The target is RsbS, a negative regulator of sigma-B from Gammaproteobacteria.

Target sequence: MEQAIPINRLKQALIVSFQVDLSLSLLATFEMTLLSRLSEEGIKGVLIDLSGLKTCGCDELMGLLALAKAVEMMGRHCVFVGLRPGLVMGMLDVGMDTSEMVSVASLEQGMELL

Starting antibody Fv, with VH and VL each numbered sequentially: VH: QVQLQESGAGLVKPSETLSLTCGVAGGSLSNALLSWIRQPPGKGLEWIGEILNKILRFYNPSLKSRVTISVDTSKSQFSLKLSSVTAADTAVYYCARLRYRRGTGELTLYWGQGTLVTVSS VL: DIQMTQSPSILSASVGDRVTITCRASQSVDKWLAWYQQKPGKAPTLVIYDASKLQSGVPSRFSGTESGTEFTLTISSLQPDDFATYYCQQWADLPITFGQGTKLEIK

The two are predicted to dock like this:
Amino acid sequence: MEQAIPINRLKQALIVSFQVDLSLSLLATFEMTLLSRLSEEGIKGVLIDLSGLKTCGCDELMGLLALAKAVEMMGRHCVFVGLRPGLVMGMLDVGMDTSEMVSVASLEQGMELL
Amino acid sequence: QVQLQESGAGLVKPSETLSLTCGVAGGSLSNALLSWIRQPPGKGLEWIGEILNKILRFYNPSLKSRVTISVDTSKSQFSLKLSSVTAADTAVYYCARLRYRRGTGELTLYWGQGTLVTVSS
Amino acid sequence: DIQMTQSPSILSASVGDRVTITCRASQSVDKWLAWYQQKPGKAPTLVIYDASKLQSGVPSRFSGTESGTEFTLTISSLQPDDFATYYCQQWADLPITFGQGTKLEIK
Repeated sequence: MEQAIPINRLKQALIVSFQVDLSLSLLATFEMTLLSRLSEEGIKGVLIDLSGLKTCGCDELMGLLALAKAVEMMGRHCVFVGLRPGLVMGMLDVGMDTSEMVSVASLEQGMELL
Repeated sequence: QVQLQESGAGLVKPSETLSLTCGVAGGSLSNALLSWIRQPPGKGLEWIGEILNKILRFYNPSLKSRVTISVDTSKSQFSLKLSSVTAADTAVYYCARLRYRRGTGELTLYWGQGTLVTVSS
Repeated sequence: DIQMTQSPSILSASVGDRVTITCRASQSVDKWLAWYQQKPGKAPTLVIYDASKLQSGVPSRFSGTESGTEFTLTISSLQPDDFATYYCQQWADLPITFGQGTKLEIK
């Protein structure tokens, strides 16, 4: 998609799926939209579905981590879903501190944490 | 520089749980990818699973229901438990640690020496 | 599953030879491919990571290249210490898989 990343709501969660190439400009615009949606009544957190993303550039990975921190600073849970080994290798390659990440294998498991 | 050492029982009875510990010397377990790999005698390598910190876990789907990998950072150790073992689980078991070296971007990967675990009555 | 197919399974060569071992992935693994050397009775050791980057301490006669889903390990001038079994490994997707191995033997 050459425009905005869609945000879907399911019960108490906002679900975001990244299926294609990310850019920092796209992430910055998306962050503003996502954070404004956290104000919706009943929202407990965000599930960031990465199952369609095998690899990602260094700057984009740092952007994803920053996004997760922003959600948590707003008092909401942020859970990564379907994180693939190649993306983990990318995170390690850029020297990310992954100690506070929350990750699960499926959207169903992510919903259970909210 | 970093050294890994597997330890645990070398003989396990069928249907019981295989339990191994990997001690890590000369390096932190933080932001390190901690893996278990096995090699049946005379055969190739099979990845069992890996963990990053205490929350990111990937297991081989063929073993997933039987595998648990855990980390004890205070002891600088990580462990493998494989339940309900059979003769097919006889292998040399290796632990491994992969880490990004801060400041240079160089990846480092060290394997333990390996320990043979035989599943037999 | 991403299948990693190595060729040849066995390679006979002499000291001083240039040897090439190939690993083909059944689908894209990006740069997340490693080459290991394993000598009898020993753990594997990393030779190449990120498809083409030489691990620290590994002699410069080793090199790795990639073209699409095909990856190549080359030893430019074979030394006695290089006779071993070589494995490729992909780190891109679950399950993490290895090639079946290439045994490099003295001719």

Every structure and outcome described here is a computed prediction, and none has been measured.

## Candidate 1: VH Leu107 to Tyr

Taken alone, the VH Leu107 to Tyr variant is predicted to bind far less tightly than the reference, the best design so far, here the starting Fv. Leu107, in CDR-H3, only grazes target Met89, yet with Tyr the Fv cannot be placed reliably. The larger ring may lack room, though so light a contact explains little.

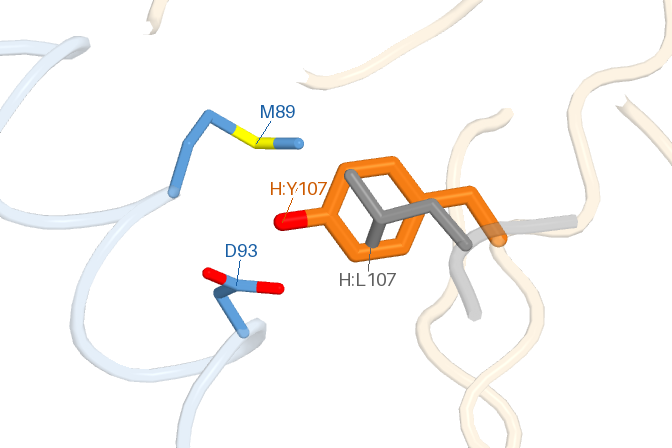
VH Leu107 to Tyr near target Met89 and Asp93, with the old side chain gray, the new one orange and target residues blue. These views use one predicted model apiece and draw its polar contacts as dashes; the text follows the consensus of the predictions, so the two can differ.

## Candidate 2: VL Leu94 to Gln

VL Leu94 to Gln, set against the reference, gives weaker predicted binding. Leu94, in CDR-L3, rests against target Pro85, whereas the Gln variant has no dependable binding geometry. Gln may suit the surroundings of the proline ring less well, but one substitution cannot rule out all polar residues.

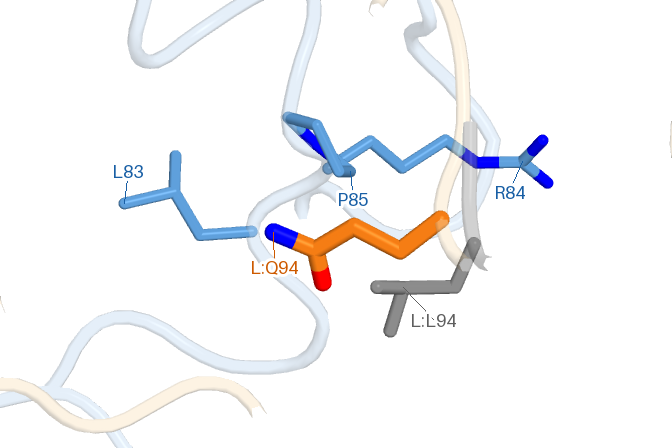
VL Leu94 to Gln, overlaid on the earlier design's pose, with target Leu83, Arg84 and Pro85.

## Candidate 3: VH Ile55 to Ala

Upon changing VH Ile55 to Ala, the complex is predicted to form more readily. In CDR-H2, Ile55 lies against target Met101, while Ala only brushes target Ser103. Elsewhere, VH Asn31 gains a hydrogen bond to target Asp97. A smaller side chain may let the VH loops settle better along this target loop. This candidate becomes the reference.

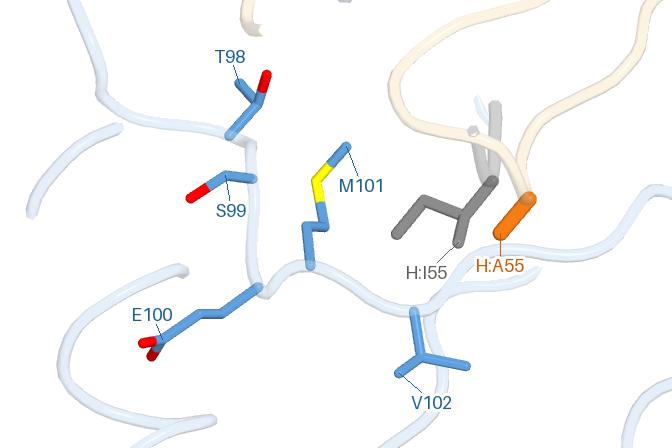
VH Ile55 to Ala beside target Thr98 through Val102.

## Candidate 4: VH Leu56 to Ile, VL Leu94 to Glu

The predicted outcome of VH Leu56 to Ile with VL Leu94 to Glu is a more stable complex. Ile56 keeps the contact with target Leu83 and adds Ser103, while Glu94 still meets target Pro85. VH Leu33 loses its contact with target Leu92.

The branching of Ile may fit better, and Glu, unlike Gln, could benefit from the positive charge of target Arg84, although no salt bridge appears between them. Neither substitution can be credited separately, and both enter the reference.

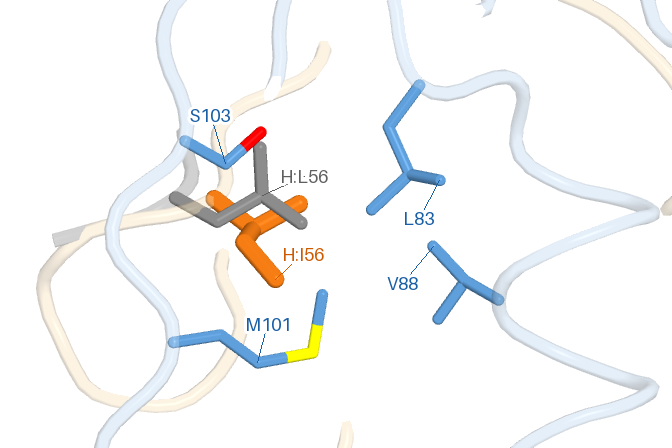
VH Leu56 to Ile with target Leu83, Val88, Met101 and Ser103.

## Candidate 5: VH Gly103 to Ser

On its own, VH Gly103 to Ser is expected to give tighter binding than the reference. Neither residue makes a lasting target contact from this CDR-H3 position, so contacts do not explain the gain. Ser is less flexible than Gly and might steady the loop. The substitution is carried forward.

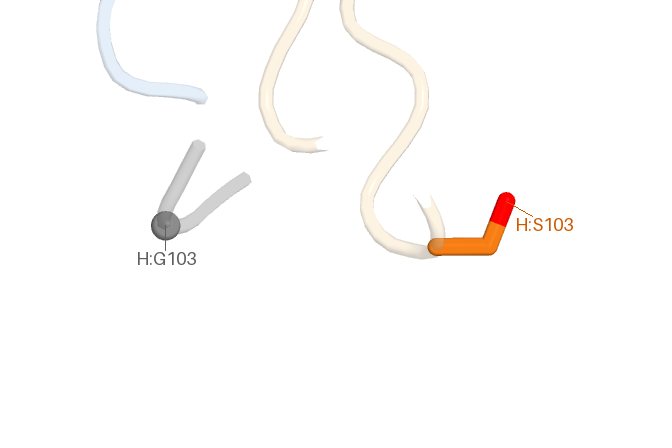
VH Gly103 to Ser, with the old binder overlaid on the new pose and no target residue near enough to draw.

## Candidate 6: VH Leu52 to Val

VH Leu52 to Val, compared with the reference, is a weaker predicted binder. Leu52, in CDR-H2, sits against target Thr98, but Val only skims target Val88, Leu92 and Thr98. VH Asn31 trades its hydrogen bond to target Asp97 for one to the Met96 backbone, and VL Trp32 loses contact with target Asp93. Val is probably too short to fill the space, and Leu stays.

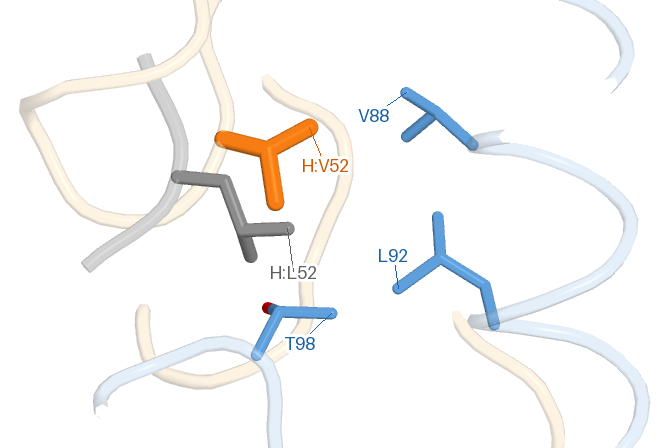
VH Leu52 to Val with target Val88, Leu92 and Thr98.

## Candidate 7: VH Arg57 to Ile, VH Phe58 to Trp

With VH Arg57 to Ile and VH Phe58 to Trp, the modelled complex forms less readily. Position 57 has no persistent target contact in either form. Phe58 covers target Leu83, Arg84, Pro85 and Val88; Trp hydrogen-bonds to the Leu83 backbone but packs against only the last two. Broad packing may matter more than the added bond, though the two substitutions are not separated. Neither is kept.

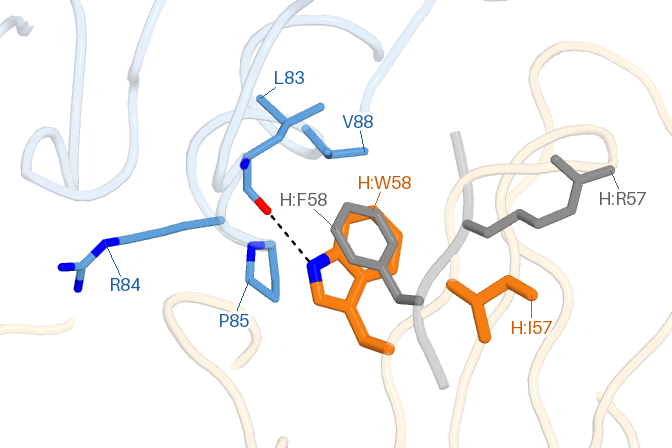
VH Phe58 to Trp and Arg57 to Ile with target Leu83, Arg84, Pro85 and Val88.

## Candidate 8: VH Leu33 to Phe

The computed effect of VH Leu33 to Phe is to destabilize the complex. In the current reference, this CDR-H1 leucine again contacts target Leu92, and Phe extends to Val88 and Met89 on the same helix. However, VH Asn31 loses its hydrogen bond and packing with target Asp97, and VH Leu52 comes away from target Thr98. The ring seems to gain helix contacts at its neighbors' expense, and Leu is retained.

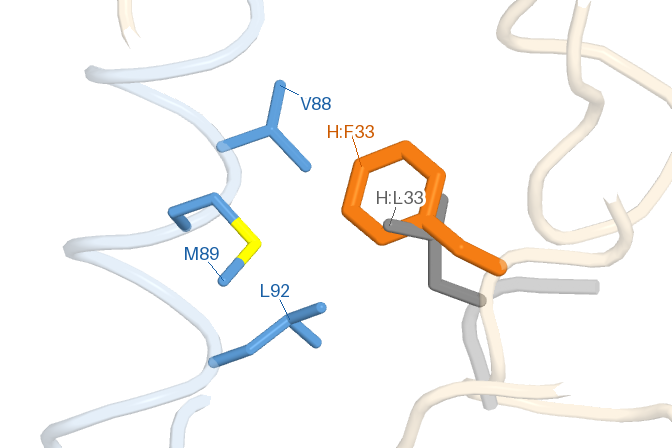
VH Leu33 to Phe with target Val88, Met89 and Leu92.

## Candidate 9: VL Trp32 to Met

Taken alone, the VL Trp32 to Met variant is expected to bind much less tightly than the reference. Trp32, in CDR-L1, hydrogen-bonds to the target Gly86 backbone and spreads over Gly86, Met89, Gly90 and Asp93. With Met, no trustworthy arrangement of the complex emerges. The two glycines leave a flat helix face that plausibly suits a ring better than a flexible chain. Trp stays.

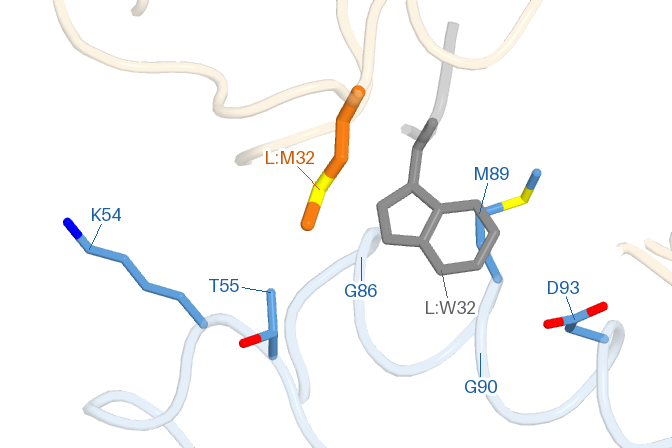
VL Trp32 to Met with target Lys54, Thr55, Gly86, Met89, Gly90 and Asp93.

## Candidate 10: VH Leu33 to Phe, VH Arg57 to Ile

VH Leu33 to Phe plus VH Arg57 to Ile, against the reference, gives weaker predicted binding. Phe again adds target Val88 and Met89 to Leu92, while VH Asn31 and Leu52 lose their packing against target Asp97 and Thr98, respectively. Ile57, like Arg, has no regular target partner and apparently does not offset the cost of Phe. The reference stands.

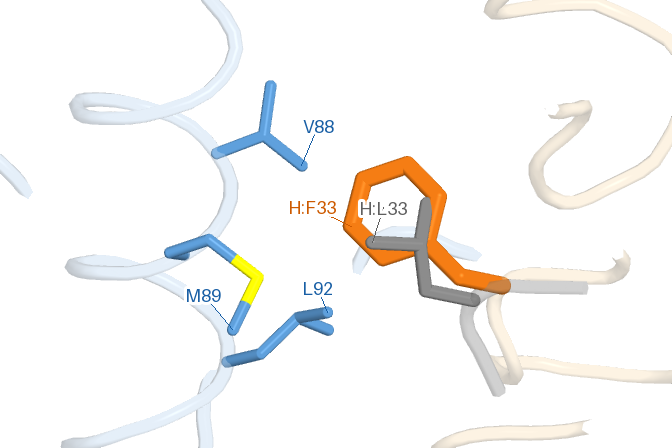
VH Leu33 to Phe beside target Val88, Met89 and Leu92.

## Candidate 11: VL Lys31 to Tyr

Upon changing VL Lys31 to Tyr, the complex is predicted to form far less readily. Lys31, in CDR-L1, makes a salt bridge with target Asp93, whereas Tyr finds no stable contact. VH Asn31 also loses its packing against target Asp97. Because VL Asp50 lies near target Asp93, Lys may both attract the target and soften the repulsion between those acids. Lys is retained.

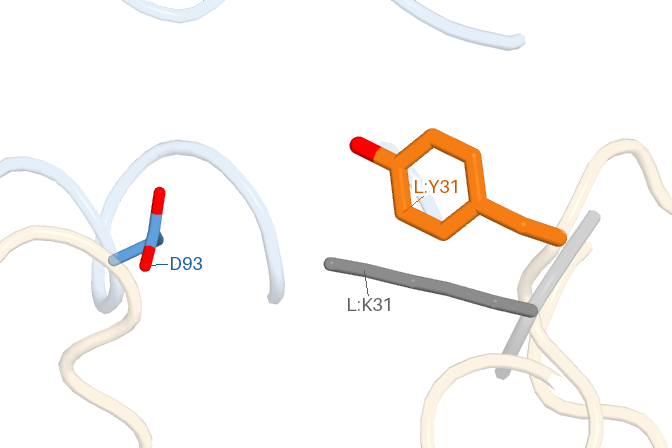
VL Lys31 to Tyr with target Asp93.

## Candidate 12: VH Leu33 to Phe, VH Thr104 to Arg

The predicted outcome of VH Leu33 to Phe with VH Thr104 to Arg is a strongly destabilized complex. Phe makes the same trade as before, gaining on the helix while packing at target Asp97 and Thr98 is lost. The drop exceeds that for Phe alone, suggesting an added cost from Arg104. Contacts do not explain this, since neither Thr nor Arg consistently reaches the target. Both substitutions are dropped.

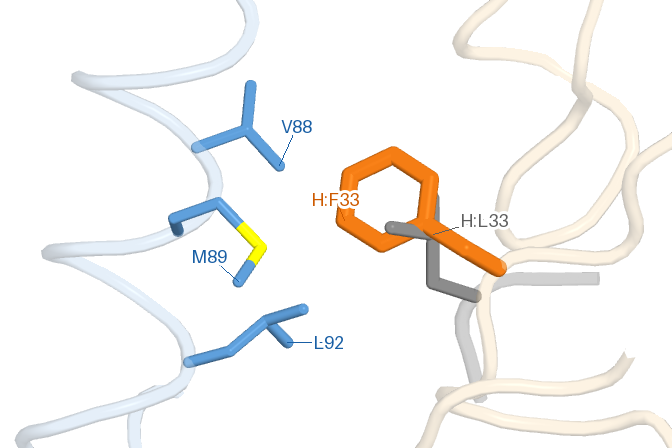
VH Leu33 to Phe near target Val88, Met89 and Leu92.

## Candidate 13: VL Asp93 to Tyr

By itself, VL Asp93 to Tyr is predicted to make binding far looser than in the reference. This CDR-L3 aspartate forms a salt bridge with target Arg84, and the Tyr variant cannot be positioned with confidence. Loss of the charge pair is the likely cause, though added bulk may contribute. Asp stays.

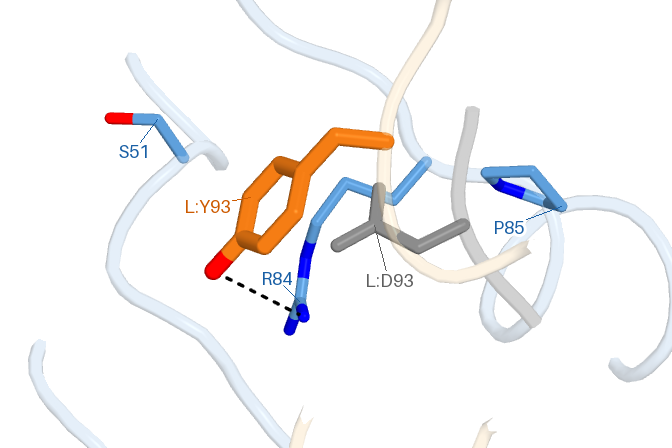
VL Asp93 to Tyr with target Ser51, Arg84 and Pro85.

## Candidate 14: VH Ala55 to Ile, VL Trp32 to Phe

VH Ala55 to Ile with VL Trp32 to Phe is about equivalent to the reference in predicted binding. Ala55 by now contacts target Val102 and shares a backbone hydrogen bond with Ser103, whereas Ile only grazes Met101 and Ser103. Phe32 still covers target Gly86, Met89 and Gly90, exchanges Asp93 for Thr55, and lacks the hydrogen bond to Gly86. VL Ser28 and Asp30 gain hydrogen bonds to target Lys54 and Thr55, respectively.

Unlike Met, Phe seems to preserve the essential flat packing, although the two substitutions could be offsetting each other. The reference is unchanged.

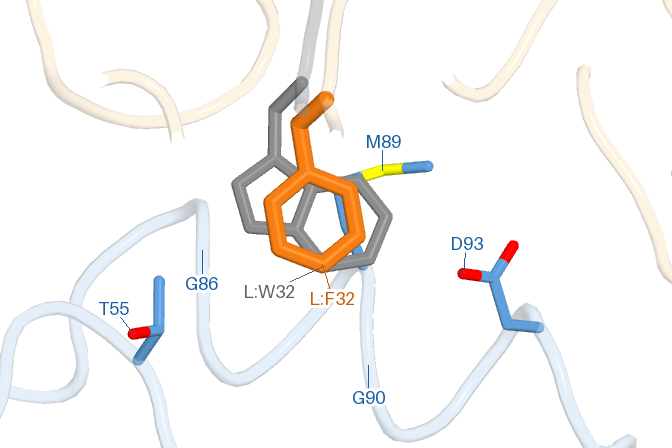
VL Trp32 to Phe with target Thr55, Gly86, Met89, Gly90 and Asp93.

## What the target wants from a binder

The best design is candidate 5, combining VH Ile55 to Ala, Leu56 to Ile and Gly103 to Ser with VL Leu94 to Glu. Its predicted binding is far better than the starting Fv's, with moderate confidence in the modelled interface.

Final sequence: VH: QVQLQESGAGLVKPSETLSLTCGVAGGSLSNALLSWIRQPPGKGLEWIGEILNKAIRFYNPSLKSRVTISVDTSKSQFSLKLSSVTAADTAVYYCARLRYRRSTGELTLYWGQGTLVTVSS VL: DIQMTQSPSILSASVGDRVTITCRASQSVDKWLAWYQQKPGKAPTLVIYDASKLQSGVPSRFSGTESGTEFTLTISSLQPDDFATYYCQQWADEPITFGQGTKLEIK

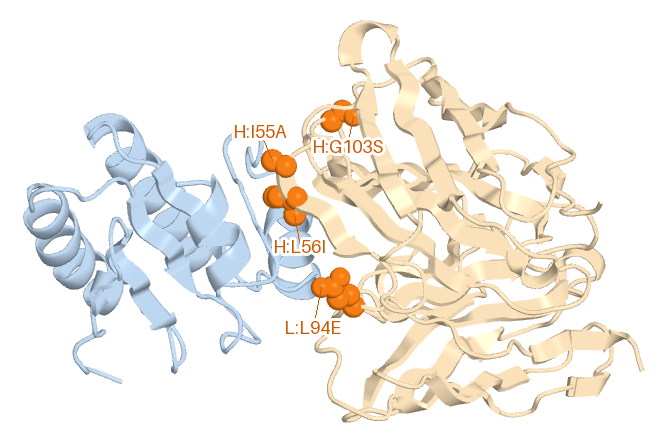
The whole final complex, with the target pale blue, the binder pale orange and side chains that differ from the start as orange spheres.

The predictions favor an aromatic ring at VL 32 over the helix face of target Gly86, Met89 and Gly90. Two charge pairs flank it: VL Lys31 with target Asp93, and VL Asp93 with target Arg84.

In VH, they favor Leu at 33 and 52, a small residue at 55, and probably Phe at 58, with Asn31 and Asn53 hydrogen-bonding to the target loop around Thr98. VH Ser103 appears to help indirectly, while VH Ile56 and VL Glu94 are supported only as a pair.

They disfavor removing either salt bridge, replacing the VL 32 ring with Met, placing Gln at VL 94, shortening VH Leu52, adding aromatic bulk at VH 33 or 107, and probably Arg at VH 104. Extra contacts at one position seem a poor bargain when neighboring residues lose theirs.